# Tuning a minibinder against a DUF1871 family protein

Our target is a DUF1871 family protein from Planctomycetota, or possibly one domain of it: MSLLSRKDYDKAIKVVTGVIHRWDPYGLLAGGAPQEEFDSEIQSLVAQIPRIDSKTDAAHAVSRIFSSAFEAETFTVKKCRDVGNGLHAALVAAGIIEA

We start from this 94-residue helical minibinder: SILEELKELAKKEAKIVFEEFRDKIKEAFNEGDEQKLKKVKRKAFLEALENFGEIVIENPDLFKTPEIIDIVYNFYLKYFWKLIEDYVEELKNQ

Let's look at the site. One part is acidic: the target's Glu37 and Glu41 meet the binder's Lys38 and Arg42, while its Glu71 meets the binder's Lys39 and Lys43. The other part, running from the target's Tyr26 to Pro34, is uncharged and rich in glycine. Side chains from the binder's second and third helices rest against it.

Every structure and every change in binding here is computed, with nothing measured at the bench. Each trial makes substitutions in the parent, the best design so far, and they carry forward only if the variant improves on it. Substituted residues always belong to the binder.

## Trial 1: Phe45Asn and Lys78Tyr

We begin with Phe45, on helix 2, which lies against the target's Tyr26 and Leu28, and Lys78, on helix 3, which meets its Gly31. Changing them to asparagine and tyrosine is predicted to weaken binding. The variant cannot be placed reliably on the target. A small polar amide is probably a poor stand-in for a ring on this nonpolar patch.

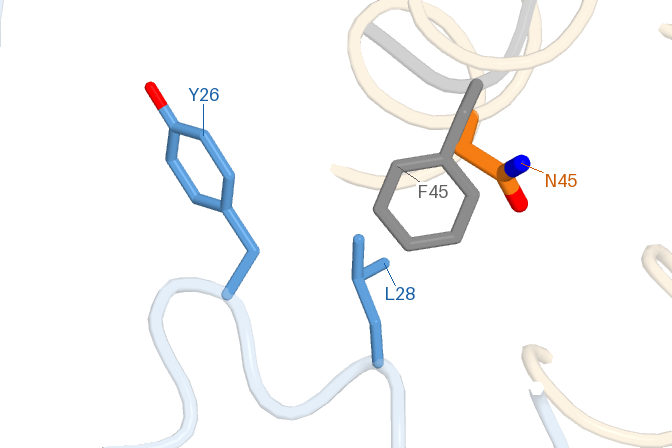
Phe45Asn, with the old side chain in gray, the new one in orange, and the target's Tyr26 and Leu28 in blue. Only one of the repeated predictions is pictured each time, with dashes for its possible hydrogen bonds; the text goes by what most predictions agree on, which may be fewer bonds.

## Trial 2: Arg42Asp, Leu46Arg and Leu77Ala

Arg42 forms salt bridges with the target's Glu37 and Glu41, hydrogen-bonds to the Glu37 backbone and leans on Phe70. Leu46 contacts the target's Tyr26, and Leu77 grazes Tyr26, Gly27 and Gly31. Together, these substitutions are predicted to weaken binding. No dependable complex emerges, plausibly because aspartate brings negative charge to an acidic patch.

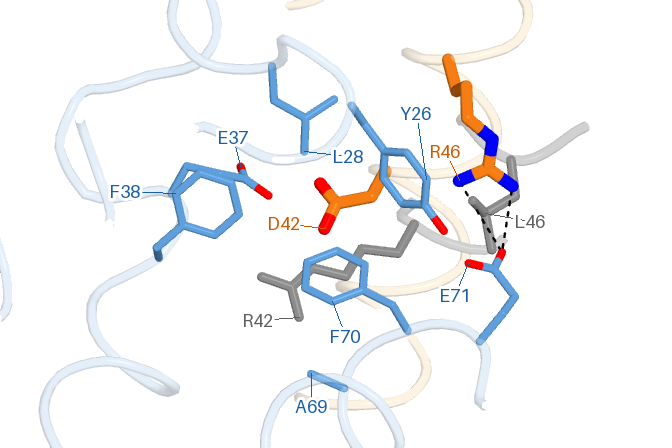
Arg42Asp and Leu46Arg, with target residues including Tyr26, Glu37 and Phe70.

## Trial 3: Asn51Arg and Lys78Arg

Now arginine replaces both Asn51, which has no lasting target contact, and Lys78, beside the target's Gly31. Predicted binding stays about the same. Arg78 keeps the Gly31 contact and hydrogen-bonds to the target's Ala30 backbone, while the binder's Lys38 loses its salt bridge to Glu41. Gain and loss may cancel.

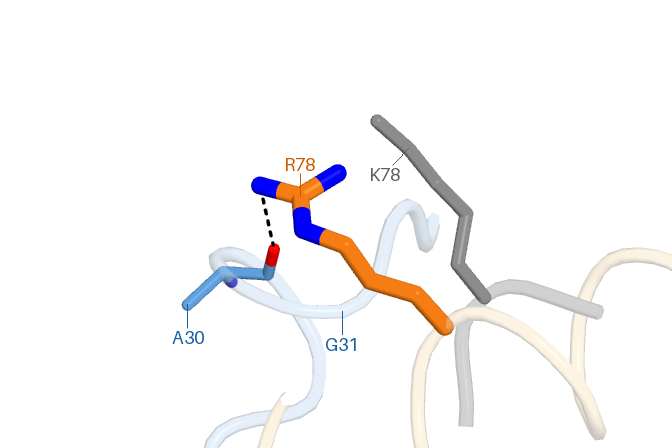
Lys78Arg beside the target's Ala30 and Gly31.

## Trial 4: Ile16Lys, Val40Ile and Lys78Arg

Here the same substitution near the target's Gly31 comes with changes at Ile16 and Val40, neither of which engages the target. This is predicted to leave binding essentially unchanged. Arg78 only brushes Gly31, and Lys38 again loses its bridge, so the hydrogen bond to Ala30 seems an unreliable feature.

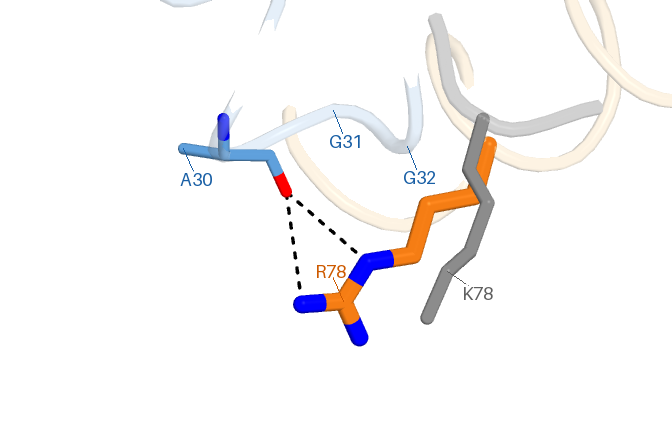
Lys78Arg with the target's Ala30, Gly31 and Gly32.

## Trial 5: Arg42Trp and Phe45Tyr

Tryptophan replaces the arginine serving the target's Glu37 and Glu41, and the ring against its Tyr26 and Leu28 gains a hydroxyl. Binding is predicted to weaken, and the binder's placement becomes uncertain. Tryptophan cannot form salt bridges, and the hydroxyl may be costly to bury.

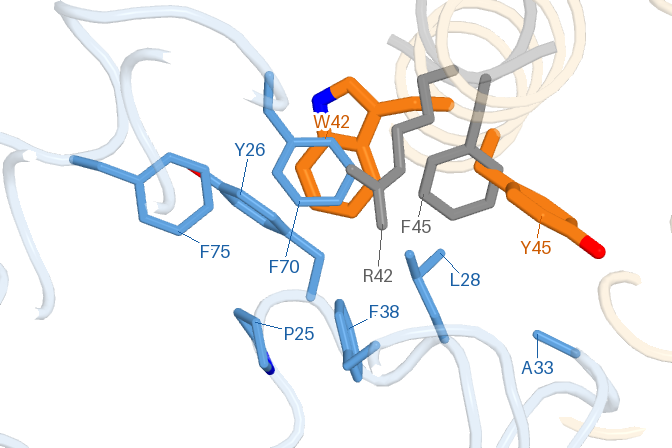
Arg42Trp and Phe45Tyr, with target residues including Tyr26, Leu28 and Phe70.

## Trial 6: Leu46Glu, Leu49Val and Leu77Glu

All three leucines touch the target's Tyr26, although Leu77 does so only lightly. Replacing them is predicted to weaken binding. We have no trustworthy contacts to inspect, but valine has less reach, and two new carboxylates probably sit badly against an acidic target.

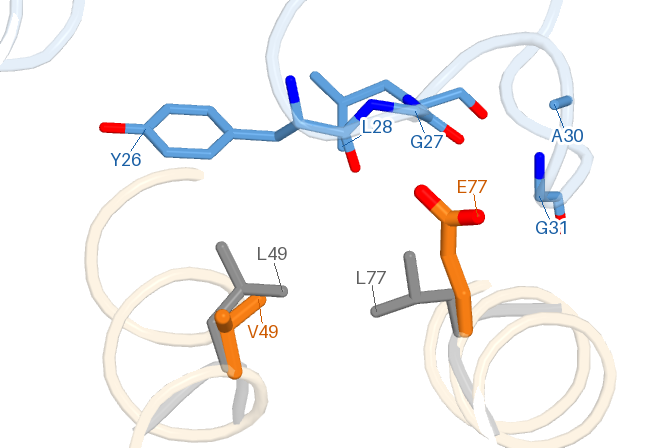
Leu77Glu and Leu49Val overlaid on the parent's pose, with target residues including Tyr26, Gly27 and Gly31.

## Trial 7: Lys39Arg and Lys78Phe

Lys39 pairs with the target's Glu71, and Lys78 rests on its Gly31. With arginine and phenylalanine in their places, binding is predicted to weaken. The arrangement of the complex is unclear. Since position 39 keeps its charge, the rigid, uncharged ring at 78 is a reasonable suspect, though either substitution could matter.

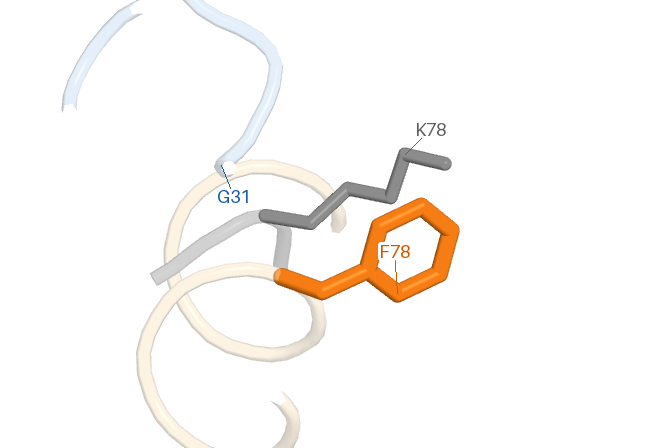
Lys78Phe with the target's Gly31.

## Trial 8: Arg42Lys, Phe45Tyr and Tyr73Phe

Next, three residues become close chemical relatives: Arg42 at the acidic patch, Phe45 on the target's Tyr26 and Leu28, and Tyr73, which skims Tyr26. The set is predicted to weaken binding and gives no well-defined complex. Charge alone may be insufficient at 42, since lysine lacks arginine's broad hydrogen-bonding head. Notice, though, that Phe45Tyr was also in trial 5.

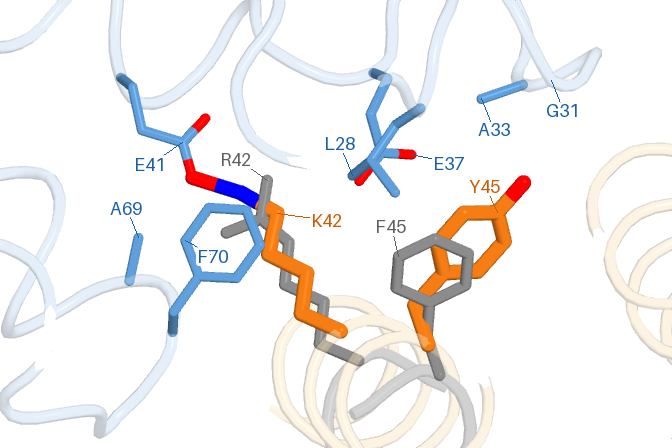
Arg42Lys and Phe45Tyr, with target residues including Leu28, Glu37 and Glu41.

## Trial 9: Lys43Arg and Glu85Trp

Lys43 makes a salt bridge to the target's Glu71, whereas Glu85 has no regular partner there. These substitutions are predicted to make little difference to binding. Neither new side chain holds a target contact, which suggests that the bridge from position 43 is dispensable.

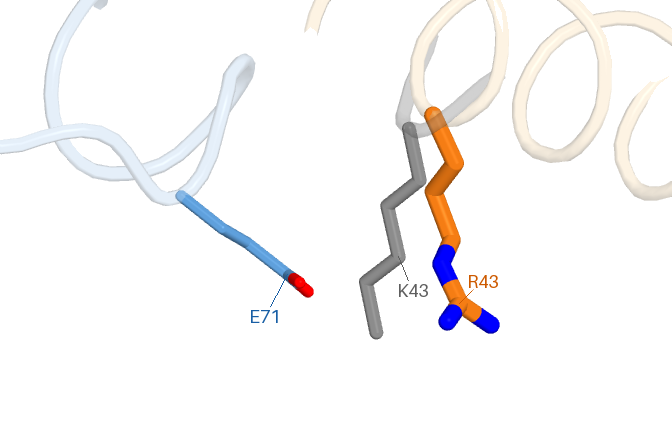
Lys43Arg with the target's Glu71.

## Trial 10: Lys38Gln, Arg42Ala and Glu85Leu

Both Lys38 and Arg42 bond to the target's Glu37 backbone and pair with its Glu41, while Glu85 stays out of contact. Making all three neutral is predicted to weaken binding. No convincing pose is found, probably because this acidic patch has lost both its positive partners.

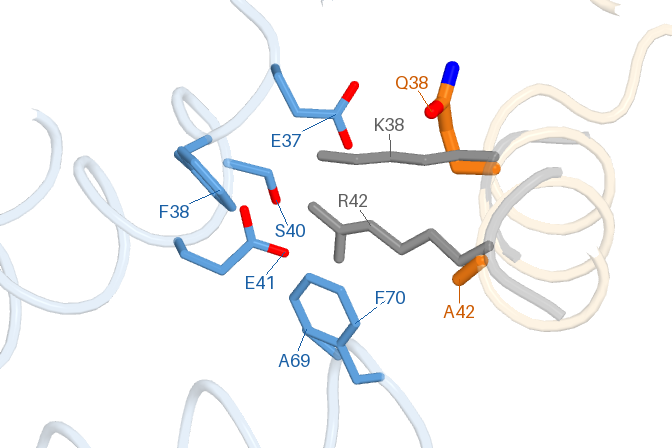
Arg42Ala and Lys38Gln overlaid on the parent's pose, with target residues including Glu37, Glu41 and Phe70.

## Trial 11: Lys11Glu, Lys15Glu and Glu47Ile

Two lysines on helix 1 reverse their charge, and a glutamate on helix 2 becomes nonpolar. None has a persistent target contact. Binding is predicted to hold roughly level. The new residues also stay clear, suggesting that added negative charge is tolerated away from the interface.

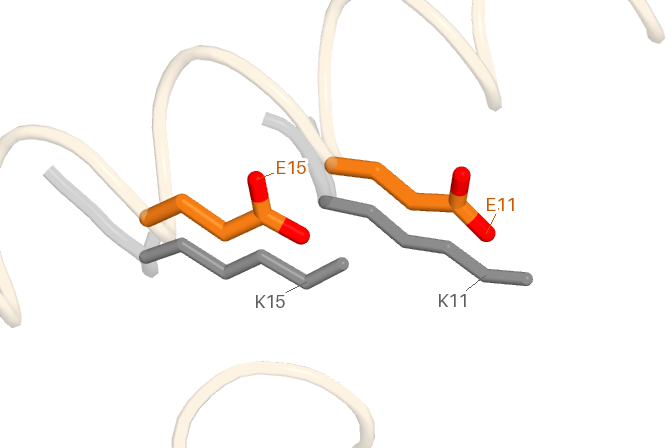
Lys11Glu and Lys15Glu, with no target residue near enough to draw.

## Trial 12: Lys43Ile, Leu49Gly and Glu85Gly

Isoleucine replaces a partner of the target's Glu71. Glycine replaces Leu49, which touches its Tyr26, and the uninvolved Glu85. The combination is predicted to weaken binding, leaving the pose unresolved. Trial 9 tolerated losing that salt bridge, so the glycines look more suspect: they can loosen helices, and Gly49 offers Tyr26 no side chain.

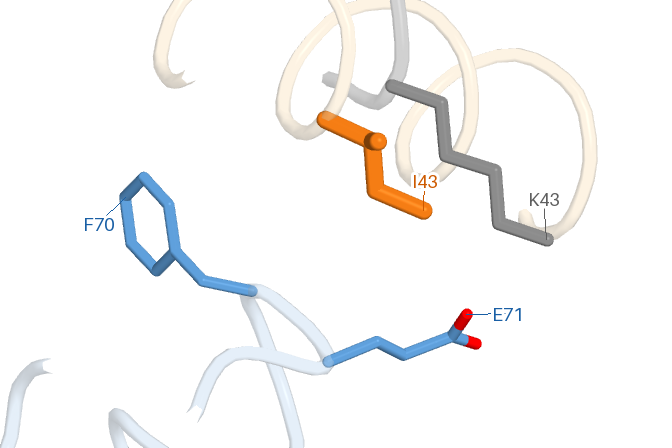
Lys43Ile with the target's Phe70 and Glu71.

## Trial 13: Lys38Arg, Phe45Arg and Leu46Tyr

Along helix 2, Lys38 meets the target's Glu37 and Glu41, and Phe45 and Leu46 share its Tyr26. Their replacements are predicted to weaken binding. Without a reliable structure we can only guess at the cause, but a charge at 45 seems ill suited to nonpolar packing.

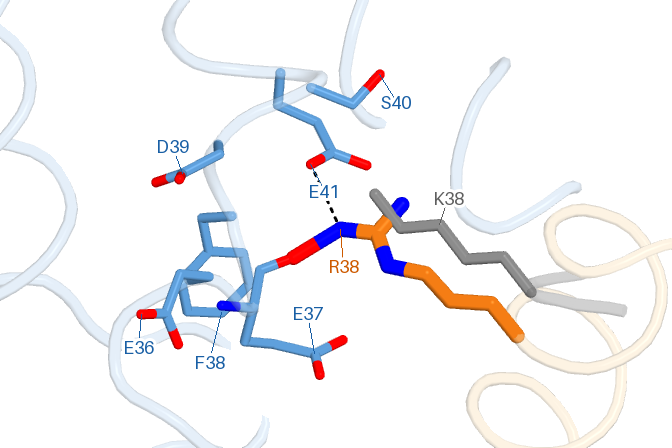
Lys38Arg with the target's stretch from Glu36 to Glu41.

## Trial 14: Arg42Glu, Asn74Asp and Lys78Glu

Three binder positions turn acidic: Arg42, facing the target's Glu37 and Glu41; Lys78, on its Gly31; and Asn74, with no stable contact. This is predicted to weaken binding, and no clear docking arrangement results. Repulsion is a likely reason because, unlike in trial 11, negative charge enters the interface itself.

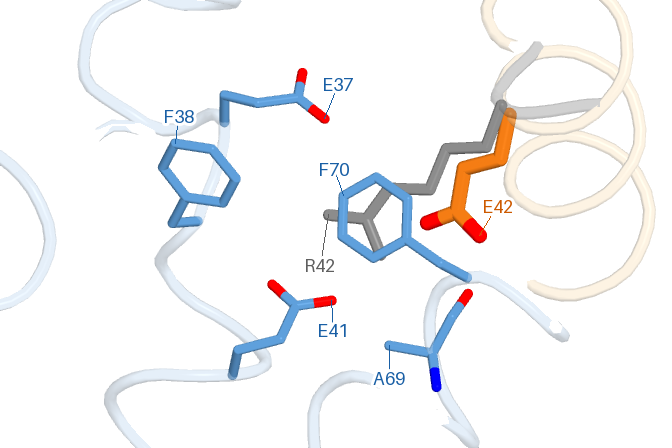
Arg42Glu overlaid on the parent's pose, with target residues including Glu37, Glu41 and Phe70.

## Trial 15: Arg42Phe and Trp81Leu

Besides its salt bridges, Arg42 touches the target's Phe70. Trp81 covers the target's Gly32, Ala33 and Pro34. Phenylalanine and leucine here are predicted to weaken binding, with the binder's position left in doubt. Presumably a ring cannot replace the charge pairing, and leucine may cover the loop less well than a broad indole.

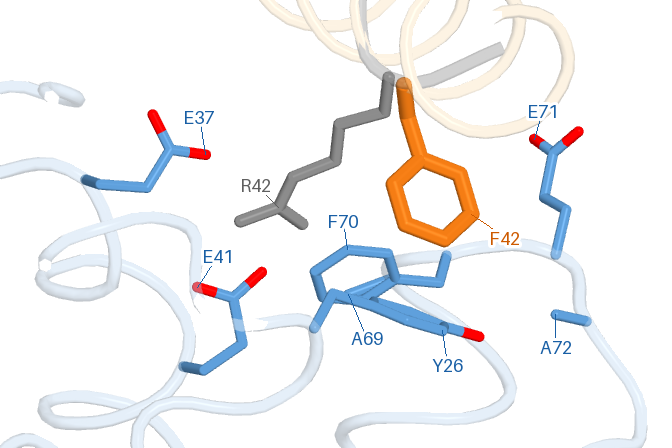
Arg42Phe overlaid on the parent's pose, with target residues including Glu37, Glu41 and Phe70.

## Trial 16: Leu46Lys and Leu77Phe

Leu46 rests on the target's Tyr26, and Leu77 lightly touches its Tyr26, Gly27 and Gly31. Changing them to lysine and phenylalanine is predicted to strengthen binding, and this variant becomes the parent.

The binder shifts on the target. Lys46 still contacts Tyr26, while Phe77 just grazes Gly31. The binder's Lys39 gains packing against Ala69 and Glu71, and its Phe45 against Gly27, but Leu49 leaves Tyr26 and Lys78 leaves Gly31. Lysine may suit position 46 because its carbon chain can lie against a ring while its charge complements an acidic target. We cannot separate its effect from that of Phe77 here.

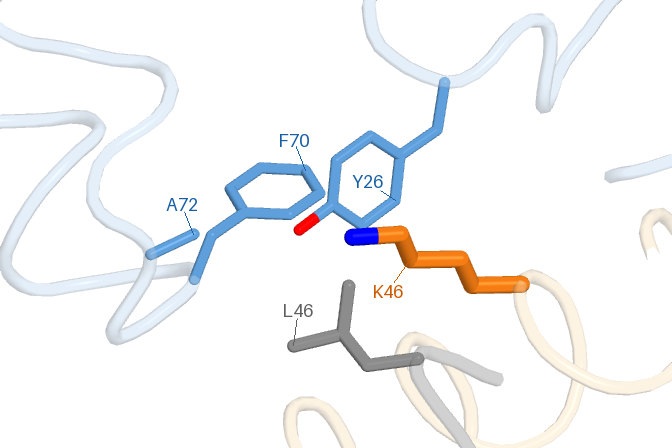
Leu46Lys with the target's Tyr26, Phe70 and Ala72.

## Trial 17: Pro66Lys, Phe77Leu and Lys78Arg

All three positions lie on helix 3. In this parent, Phe77 skims the target's Gly31, and neither Pro66 nor Lys78 holds a contact. The substitutions are predicted to strengthen binding greatly, so all three carry forward into a new parent.

Leu77 now settles against the target's Gly27, and Arg78 against Gly31. Elsewhere on the binder, Lys46 reaches the target's Thr74, Leu49 regains Tyr26, and Trp81 trades Leu28 for Gly31. Lys39 lets go of the target's Ala69, and Tyr73 of its Gly31. Leucine may fit the glycine-rich stretch better than phenylalanine, but no substitution is isolated. Remember that Lys78Arg brought no gain in trials 3 and 4. Lys66 has no steady partner, so contacts cannot explain any part it plays.

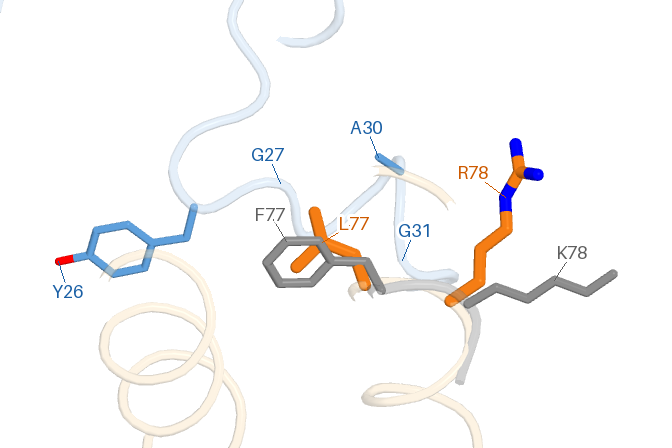
Phe77Leu and Lys78Arg, with the two binders superimposed beside the target's Tyr26, Gly27, Ala30 and Gly31.

## Trial 18: Asn51Arg and Tyr73Lys

Asn51 does not engage the target, and Tyr73 makes glancing contact with its Gly27. Binding is predicted to weaken when both become basic. Neither new residue holds a contact, and the binder's Leu77 loses Gly27. Because Asn51Arg was tolerated in trial 3, Tyr73Lys is the likelier cause; the ring may support neighboring side chains.

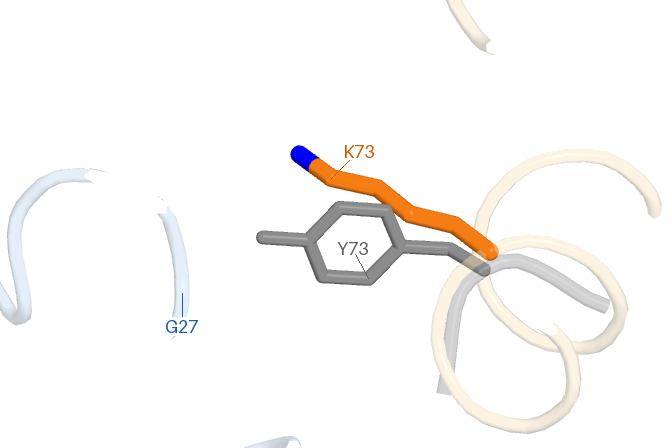
Tyr73Lys with the target's Gly27.

## Trial 19: Gln35Glu and Lys46Leu

Gln35, without a lasting contact, becomes glutamate. Lys46, against the target's Tyr26 and Thr74, returns to leucine. The pair is predicted to weaken binding sharply. Leu46 keeps Tyr26 but misses Thr74, and the binder's Phe45 loses Gly27 and Gly31, although Arg78 gains a hydrogen bond to the target's Ala30 backbone. This fits a role for lysine's reach and charge, but the added negative charge at 35 may also contribute.

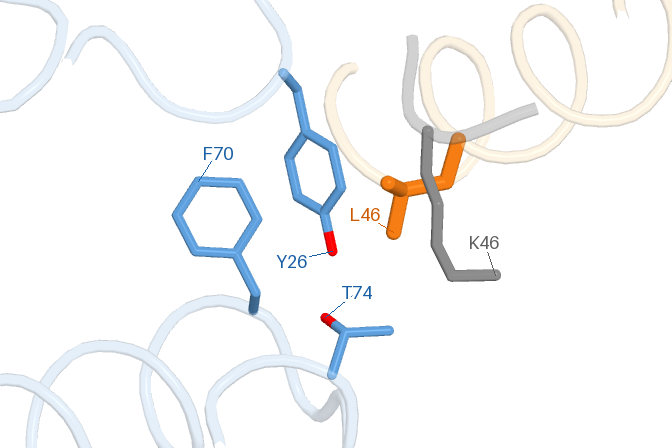
Lys46Leu with the target's Tyr26, Phe70 and Thr74.

## Leu46Lys, Pro66Lys and Lys78Arg together

The best design is the one from trial 17, predicted to bind far more strongly than our starting point. With position 77 back to leucine, it carries Leu46Lys, Pro66Lys and Lys78Arg.

Here is its sequence: SILEELKELAKKEAKIVFEEFRDKIKEAFNEGDEQKLKKVKRKAFKEALENFGEIVIENPDLFKTKEIIDIVYNFYLRYFWKLIEDYVEELKNQ

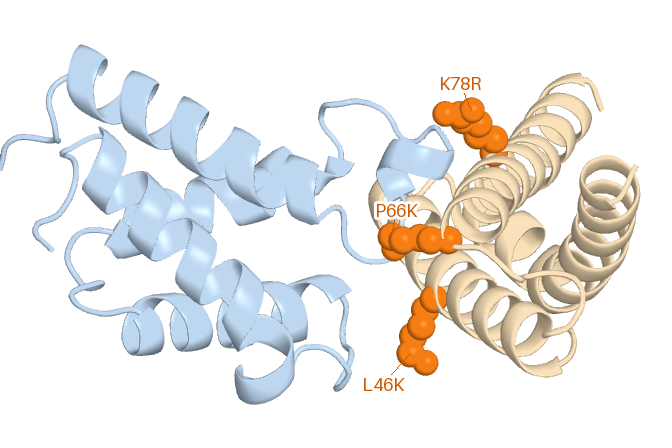
The whole final complex, with the target in pale blue, the binder in pale orange, and side chains that differ from the start as orange spheres.

So what does this target want? At its acidic patch, the predictions favor positive side chains on helix 2: Lys38 at the target's Glu37, Lys39 at Glu71, and Arg42 spanning Glu37, Glu41 and Phe70. Every variant that replaces Arg42 is predicted to weaken binding, even with lysine, although each carries other substitutions too.

Along the target's uncharged stretch, they favor close packing: Phe45 on Gly27, Leu28 and Gly31, Leu49 on Tyr26, Leu77 on Gly27, and Trp81 across Gly31 to Pro34, with a hydrogen bond to the Gly32 backbone. The binder's Tyr73 appears worth keeping nearby. Two long basic side chains complete the favored combination, with Lys46 on the target's Tyr26 and Thr74, and Arg78 on its Gly31.

The predictions argue against acidic residues on the binding face, polar replacements for Phe45, aromatic rings at 78, and shrinking Leu49 or Trp81. Outlying binder positions such as 11, 15 and 16 appear to leave more room for change.